# Reshaping a minibinder for an IS200/IS605 family transposase

Target, a transposase from Bacillota: MDIYQHRRHNKNLLMVHLIFVTKYRKKIVLGDFRDAVKQYLFNTCVKNHWYVKRMETDQDPVHILLQYNPTDSITRIVSILKQHSTYLSWQQHSALLEQHYWKKHVLWSDSYFAASIGTVSQAVIERYIENQG

Starting minibinder, 75 residues: MEDFFELFEDLFDEFLEIFDEEDDDDTFEKMAELAKKVAKKLKKKLSEDDDGENEVTVELVFSRGDKRKIRVVVR

Modelled complex:
Amino acid sequence: MDIYQHRRHNKNLLMVHLIFVTKYRKKIVLGDFRDAVKQYLFNTCVKNHWYVKRMETDQDPVHILLQYNPTDSITRIVSILKQHSTYLSWQQHSALLEQHYWKKHVLWSDSYFAASIGTVSQAVIERYIENQG
Amino acid sequence: MEDFFELFEDLFDEFLEIFDEEDDDDTFEKMAELAKKVAKKLKKKLSEDDDGENEVTVELVFSRGDKRKIRVVVR
């Protein structure tokens, strides 16, 4: 039994709060684009086996609470989420984005906030891998 | 799980307020103090659940001129 599964009453051990903001805090994450961005981020999490517990957005910030795996790094999670959502946003919503970003295909500020909870040790990693089989 | 999201709501507003300020020496210090505040609140919350030796890590990457990274770890 994975000891991290018994930690809190809500049984979530490796949790991270992420906050992204749009480059230059452009207030563009609204309407159809807001729905699309949330879907791109959610689908990316599903592909990587990250469980989205909650995702909120308000025109320029996105706040994600997700459960991740002991073998993940927060830096890698952030990189993947930003890269994939940026690529898809420019693929599907370039007319909107061109009004705000002229030189490069960007969406998110390089800045981010991440707060994670949990202890990752060699023993925990080994037990996680064994329990995957 | 809702506990952790609600814990961050107030701190989330504080992050955005600091992020909106003019970039100066005080901005980095304010972000560092925010990271410490978040780490302490998370550690206190974990101690209430009797979880033993938990590590709380807060990372802020701030890029509004110079790219700076703040990492606070509470054991």
């Amino acid at each position: 039994m994975d000891i991290y599964q018994h930690r809190r009453h809500n049984k979530n051990l490796l949790m991270v709060h992420l906050i992204f903001v749009t480059k230059y805090r452009k207030k563009i994450v609204l309407g159809d684009f807001r729905d699309a961005v949330k879907q791109y981020l959610f689908n990316t999490c599903v592909k990587n086996h990250w469980y989205v517990k909650r995702m909120e957005t308000d025109q320029d910030p996105v706040h994600i609470l997700l459960q991740y795996n002991p073998t993940d790094s927060i830096t890698r999670i952030v990189s993947i989420l930003k890269q994939h959502s940026t690529y898809l946003s420019w693929q599907q919503h370039s007319a909107l984005l061109e009004q705000h970003y002229w030189k490069k295909h960007v969406l998110w500020s390089d800045s981010y906030f991440a707060a994670s909870i949990g202890t990752v040790s060699q023993a925990v990693i080994e037990r996680y891998i064994e329990n995957q089989g | 799980m809702e506990d952790f999201f609600e814990l961050f709501e107030d701190l989330f507003d504080e992050f955005l307020e600091i992020f909106d300020e003019e970039d100066d020496d005080d901005t980095f210090e304010k972000m560092a103090e925010l990271a410490k505040k978040v780490a302490k609140k998370l550690k206190k919350k974990l101690s209430e659940d009797d979880d033993g030796e938990n590590e709380v890590t807060v990372e802020l990457v701030f890029s509004r001129g110079d790219k700076r990274k703040i990492r606070v770890v509470v054991r």

The site centered on an exposed sheet of the target. The binder's first helix lay across target His17, Ile19, His63 and Phe113, while its first strand paired with the target backbone from Tyr112 to Gly118. All structures and outcomes here are model predictions, and experiments might disagree.

## Mutant 1

Phenylalanine 12 to leucine in the first helix, with asparagine 54 to leucine and threonine 57 to leucine in the first strand, left predicted binding about the same. Leu12 still touched target Ile19 but no longer reached Pro61 or His63, and Leu57 lost a backbone hydrogen bond to target Ser116. The losses appeared tolerable, and the starting design remained the current lead.

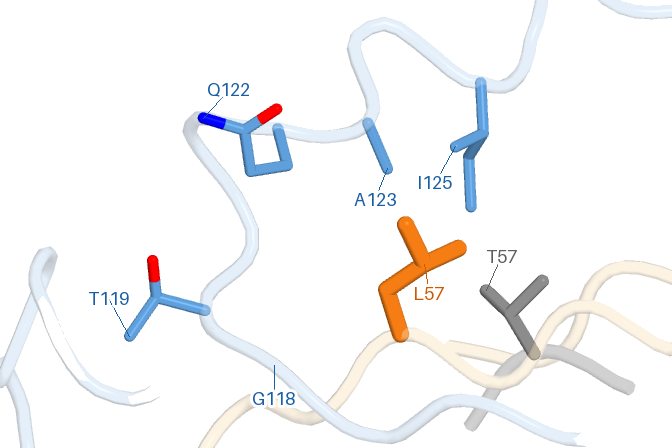
Threonine 57 to leucine near target Thr119 and Gln122, with the old binder overlaid on the new pose, the old side chain gray, the new orange and target residues blue. Only one of the repeated predictions is pictured each time, with dashes for its possible hydrogen bonds; the text counts only contacts that most of the models share.

## Mutant 2

Phenylalanine 12 to alanine and phenylalanine 19 to glutamine, both in the first helix, strengthened predicted binding. Ala12 touched only target Ile19, while Gln19 traded packing against target Val21, Arg25 and Ser111 for a hydrogen bond to that serine. The binder shifted, and its Phe15 met target Tyr112. Removing two bulky rings may have let the helix settle better. This mutant became the current lead.

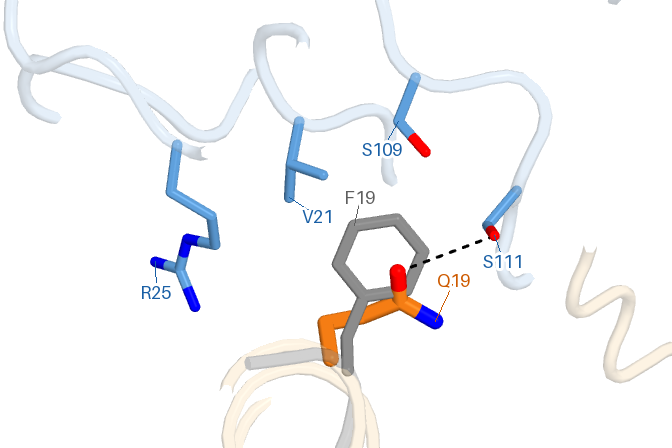
Phenylalanine 19 to glutamine, overlaid in the new pose beside target Val21, Arg25 and Ser111.

## Mutant 3

With phenylalanine 5 to leucine, serine 63 to glutamate and lysine 69 to arginine, predicted binding held level. Glu63, in the first strand, formed a salt bridge with target Lys23 but sat near the target's negatively charged Asp110. In the first helix, Leu5 kept target Leu65 and lost His17, Arg54 and His63. Gains and losses may have canceled, and the changes were dropped.

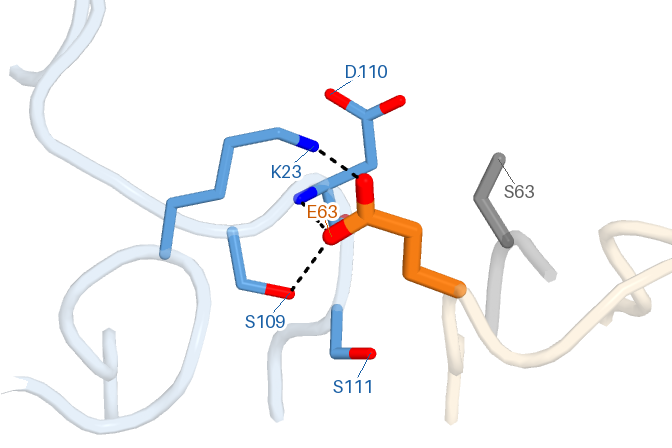
Serine 63 to glutamate beside target Lys23, Ser109 and Asp110.

## Mutant 4

Glutamate 9 to aspartate in the first helix and phenylalanine 28 to tyrosine in the second made little difference to predicted binding. The shorter Asp9 only grazed target His63, and neither ring at position 28 engaged the target. The current lead stood.

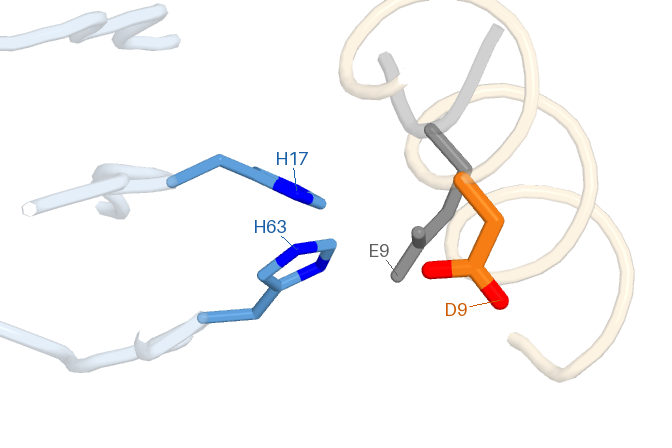
Glutamate 9 to aspartate near target His17 and His63.

## Mutant 5

Glutamate 55 to threonine, valine 56 to leucine and serine 63 to lysine, all in the first strand, weakened predicted binding and were discarded. Thr55 and Leu56 preserved the contacts with target Gly118 and Ile117. Lys63 lost a hydrogen bond to target Ser111, and its positive charge may have been unwelcome near target Lys23.

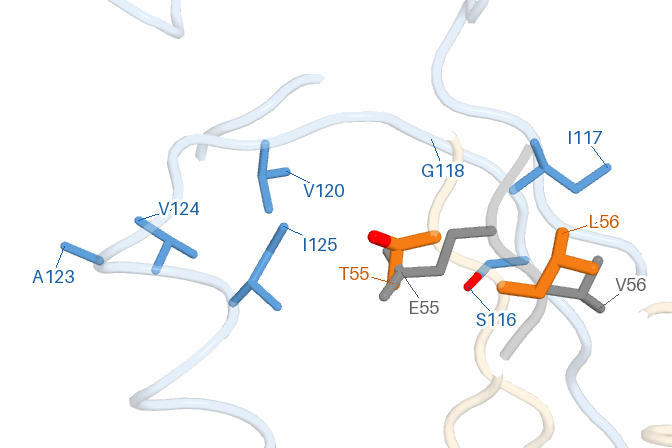
Glutamate 55 to threonine and valine 56 to leucine along target Ile117 and Gly118.

## Mutant 6

After phenylalanine 5 to tryptophan, alanine 39 to serine and glutamate 53 to aspartate, predicted binding was essentially unchanged. The larger Trp5 added target Glu56, and loop residue Asp53 reached target Val120, but packing on target Ala115 and Ile117 thinned elsewhere. Ser39, in the second helix, made no lasting contact. None was kept.

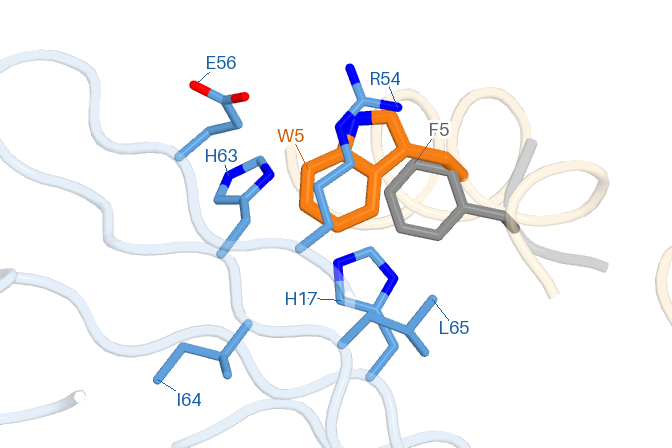
Phenylalanine 5 to tryptophan among target His17, Arg54, Glu56, His63 and Leu65.

## Mutant 7

Valine 61 to alanine in the first strand and lysine 69 to leucine in the second gave similar predicted binding, so the current lead stayed. Ala61 retained both the packing and the backbone hydrogen bond with target Tyr112, suggesting that this pairing did not need valine's bulk. Leu69 merely brushed the same tyrosine.

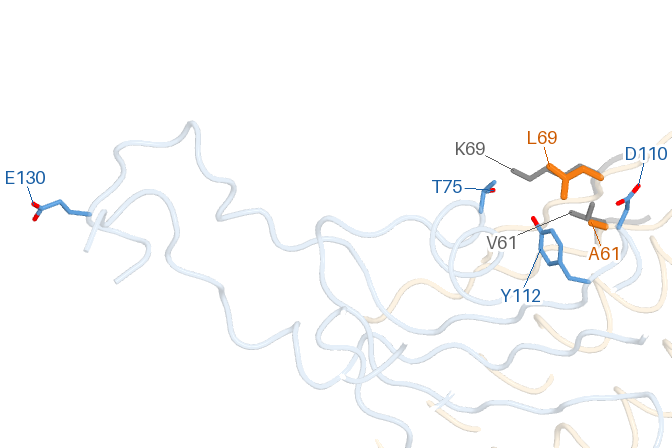
Valine 61 to alanine and lysine 69 to leucine near target Thr75 and Tyr112.

## Mutant 8

Glutamate 2 to aspartate, phenylalanine 4 to serine and glutamate 59 to isoleucine produced stronger predicted binding. In the first strand, Glu59 had hydrogen-bonded to target Tyr112. Ile59 instead packed against that ring and target Ile74, keeping its backbone bond to target Ala114. A branched hydrocarbon plausibly suited this nonpolar patch, though it was not tested alone. In the opening loop, Asp2 made no contact and Ser4 gave up target Ile117. All three were carried forward.

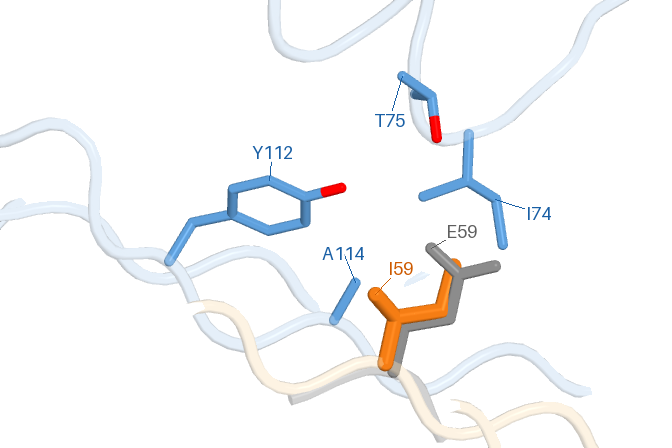
Glutamate 59 to isoleucine beside target Ile74, Tyr112 and Ala114.

## Mutant 9

Combining alanine 12 to isoleucine, glutamate 53 to alanine and glutamate 55 to leucine made predicted binding stronger. Leu55 kept the backbone bond to target Gly118 and added packing on Val120, Ile125 and Tyr128. Ala53 bonded to the backbone of target Val120 and touched Ile125, while Ile12 regained target His63. Replacing two charges probably helped cover the hydrophobic face of the target's last helix. This became the current lead.

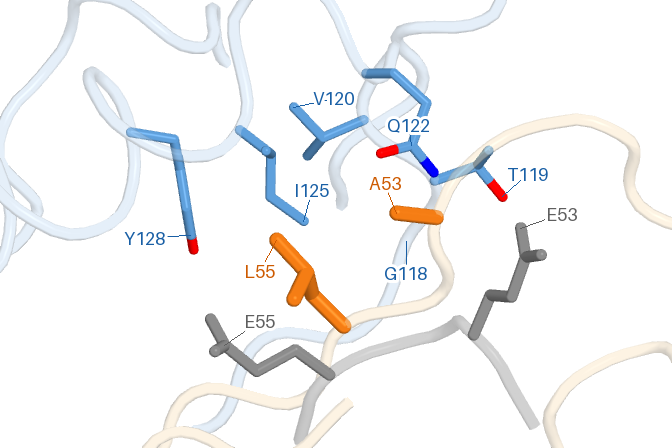
Glutamate 55 to leucine and glutamate 53 to alanine near target Val120, Ile125 and Tyr128.

## Mutant 10

Asparagine 54 to aspartate and threonine 57 to tyrosine left predicted binding far weaker and were rejected. Tyr57 found hydrogen bonds to target Tyr68 and Gln132, but the old residues' bonds to target Thr119 and Tyr128 vanished. Backbone pairing also rearranged, with Asp54 replacing Leu55 opposite target Gly118 and Ala53 releasing target Val120. The new contacts apparently could not repay a displaced strand.

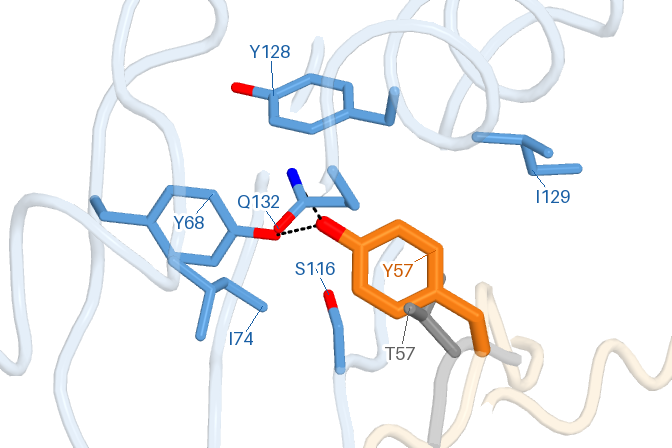
Threonine 57 to tyrosine among target Tyr68, Ile74, Tyr128 and Gln132.

## Mutant 11

With phenylalanine 8 to isoleucine and serine 63 to aspartate, predicted binding grew stronger. Ile8, in the first helix, kept target His17, His63 and Phe113 while losing Ala115. Ser63 had by now lost steady contact, whereas Asp63 formed a salt bridge with target Lys23 despite nearby Asp110. Glutamate had made that bridge in mutant 3 without a net gain, so the bridge alone may not explain the result. Both changes joined the current lead.

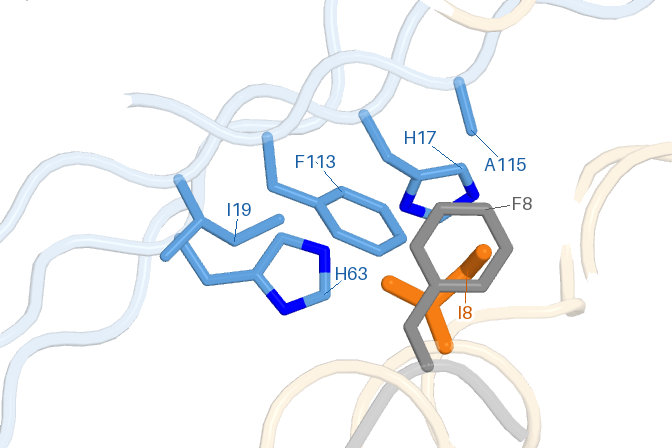
Phenylalanine 8 to isoleucine among target His17, His63 and Phe113.

## Mutant 12

Aspartate 2 to glutamate, aspartate 20 to lysine and leucine 60 to phenylalanine gave weaker predicted binding. Reversing the charge at position 20, in the first helix, removed a salt bridge with target Arg25, a likely cost. Phe60, in the first strand, rested on target Phe113 as leucine had, and Glu2 stayed unengaged. The current lead was retained.

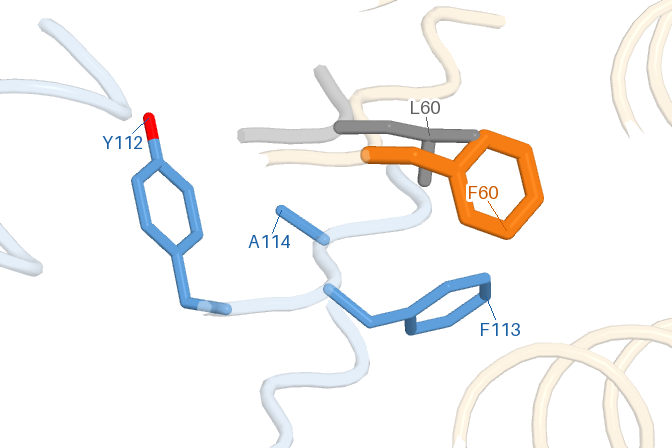
Leucine 60 to phenylalanine beside target Tyr112, Phe113 and Ala114.

## Mutant 13

Phenylalanine 15 to isoleucine in the first helix and lysine 45 to leucine in the second sharply weakened predicted binding. Phe15 had touched both target Tyr112 and Phe113, but Ile15 reached only the latter. Position 45 contacted the target in neither form, making the lost aromatic ring the likelier cause. Neither change was kept.

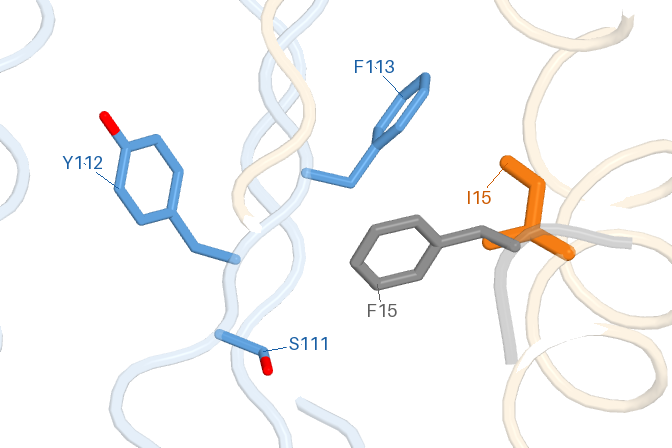
Phenylalanine 15 to isoleucine near target Tyr112 and Phe113.

## Mutant 14

After aspartate 20 to lysine, asparagine 54 to isoleucine and arginine 71 to lysine, predicted binding was much weaker. Lys20 lost the salt bridge to target Arg25, and Ile54 the hydrogen bond to target Thr119. In the second strand, Lys71 kept arginine's charge but not its bonds to the backbone of target Ile129 and Gln132, perhaps because lysine lacks the broad guanidinium group. Any of these losses could have mattered, and the mutant was set aside.

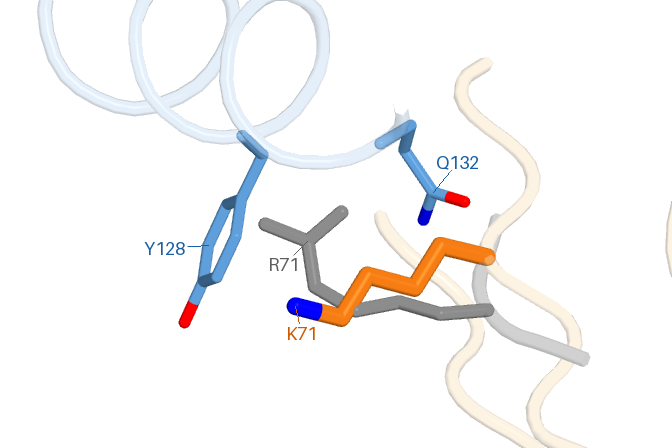
Arginine 71 to lysine, overlaid in the new pose near target Tyr128 and Gln132.

## Mutant 15

Leucine 16 to phenylalanine, leucine 55 to methionine and arginine 71 to isoleucine greatly weakened predicted binding. In the first helix, Phe16 added target Ile19, Val21 and Pro61. However, the binder shifted, Met55 lost the packing on target Val120, Ile125 and Tyr128, and Ile71 disengaged. Loosening the hold on the target's last helix probably outweighed the added contacts. The current lead stood.

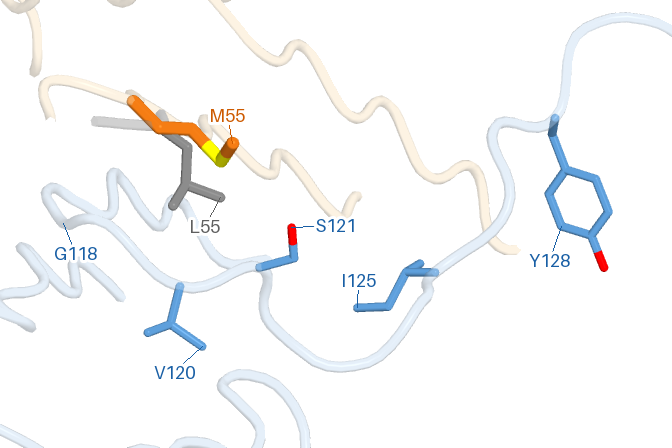
Leucine 55 to methionine near target Val120, Ile125 and Tyr128.

## Mutant 16

Pairing phenylalanine 15 to isoleucine with aspartate 51 to isoleucine made predicted binding far weaker. The binder moved, Ile15 held neither target Tyr112 nor Phe113, and loop position 51 lost its salt bridge to target Arg8. Like mutant 13, this discarded pair pointed to the value of Phe15 without isolating it.

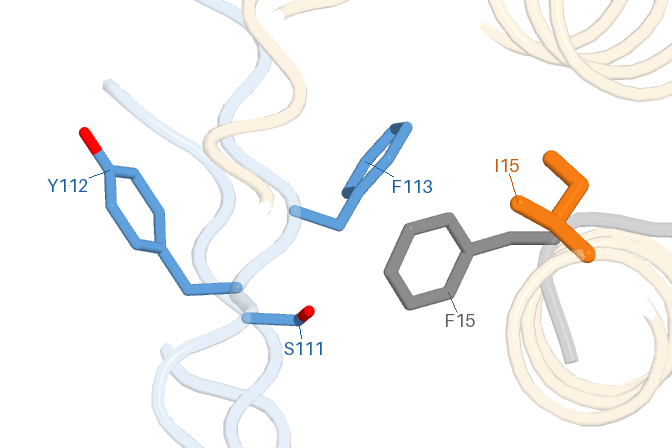
Phenylalanine 15 to isoleucine beside target Ser111, Tyr112 and Phe113.

## What this target wants

The best design was mutant 11, which also carried the surviving changes from mutants 2, 8 and 9. Its interface was modelled with confidence, and its predicted binding was far stronger than at the start.

Final sequence: MDDSFELIEDLIDEFLEIQDEEDDDDTFEKMAELAKKVAKKLKKKLSEDDDGANLVTVILVFDRGDKRKIRVVVR

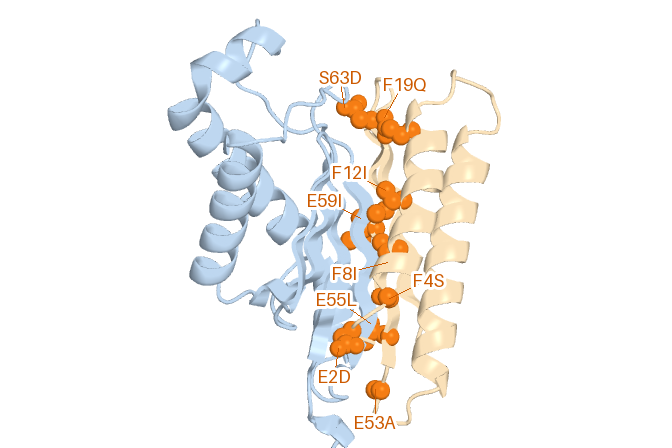
The final complex, with the target pale blue, the binder pale orange and side chains that differ from the start as orange spheres.

The predictions favor a binder strand paired with the target backbone from Tyr112 to Val120, with aliphatic side chains alongside: Leu55 against target Val120, Ile125 and Tyr128, and Ile59 against target Ile74 and Tyr112. Small Ala53 and Thr57 fit this arrangement. On the first helix, they favor aromatic Phe15 against target Tyr112 and Phe113, medium-sized isoleucines at 8 and 12, and polar Gln19.

Around that core, they favor acidic Asp20, Asp51 and Asp63 opposite target Arg25, Arg8 and Lys23, respectively. Asn54 supplies a hydrogen bond to target Thr119, and Arg71 bonds to the backbone at the end of the target's last helix.

Because changes came in groups, individual roles remain inferences. With that caution, the predictions argue against lysine at 20 or 63, a bulky ring at 57, and giving up Phe15, Leu55 or Arg71, even when new contacts appear elsewhere.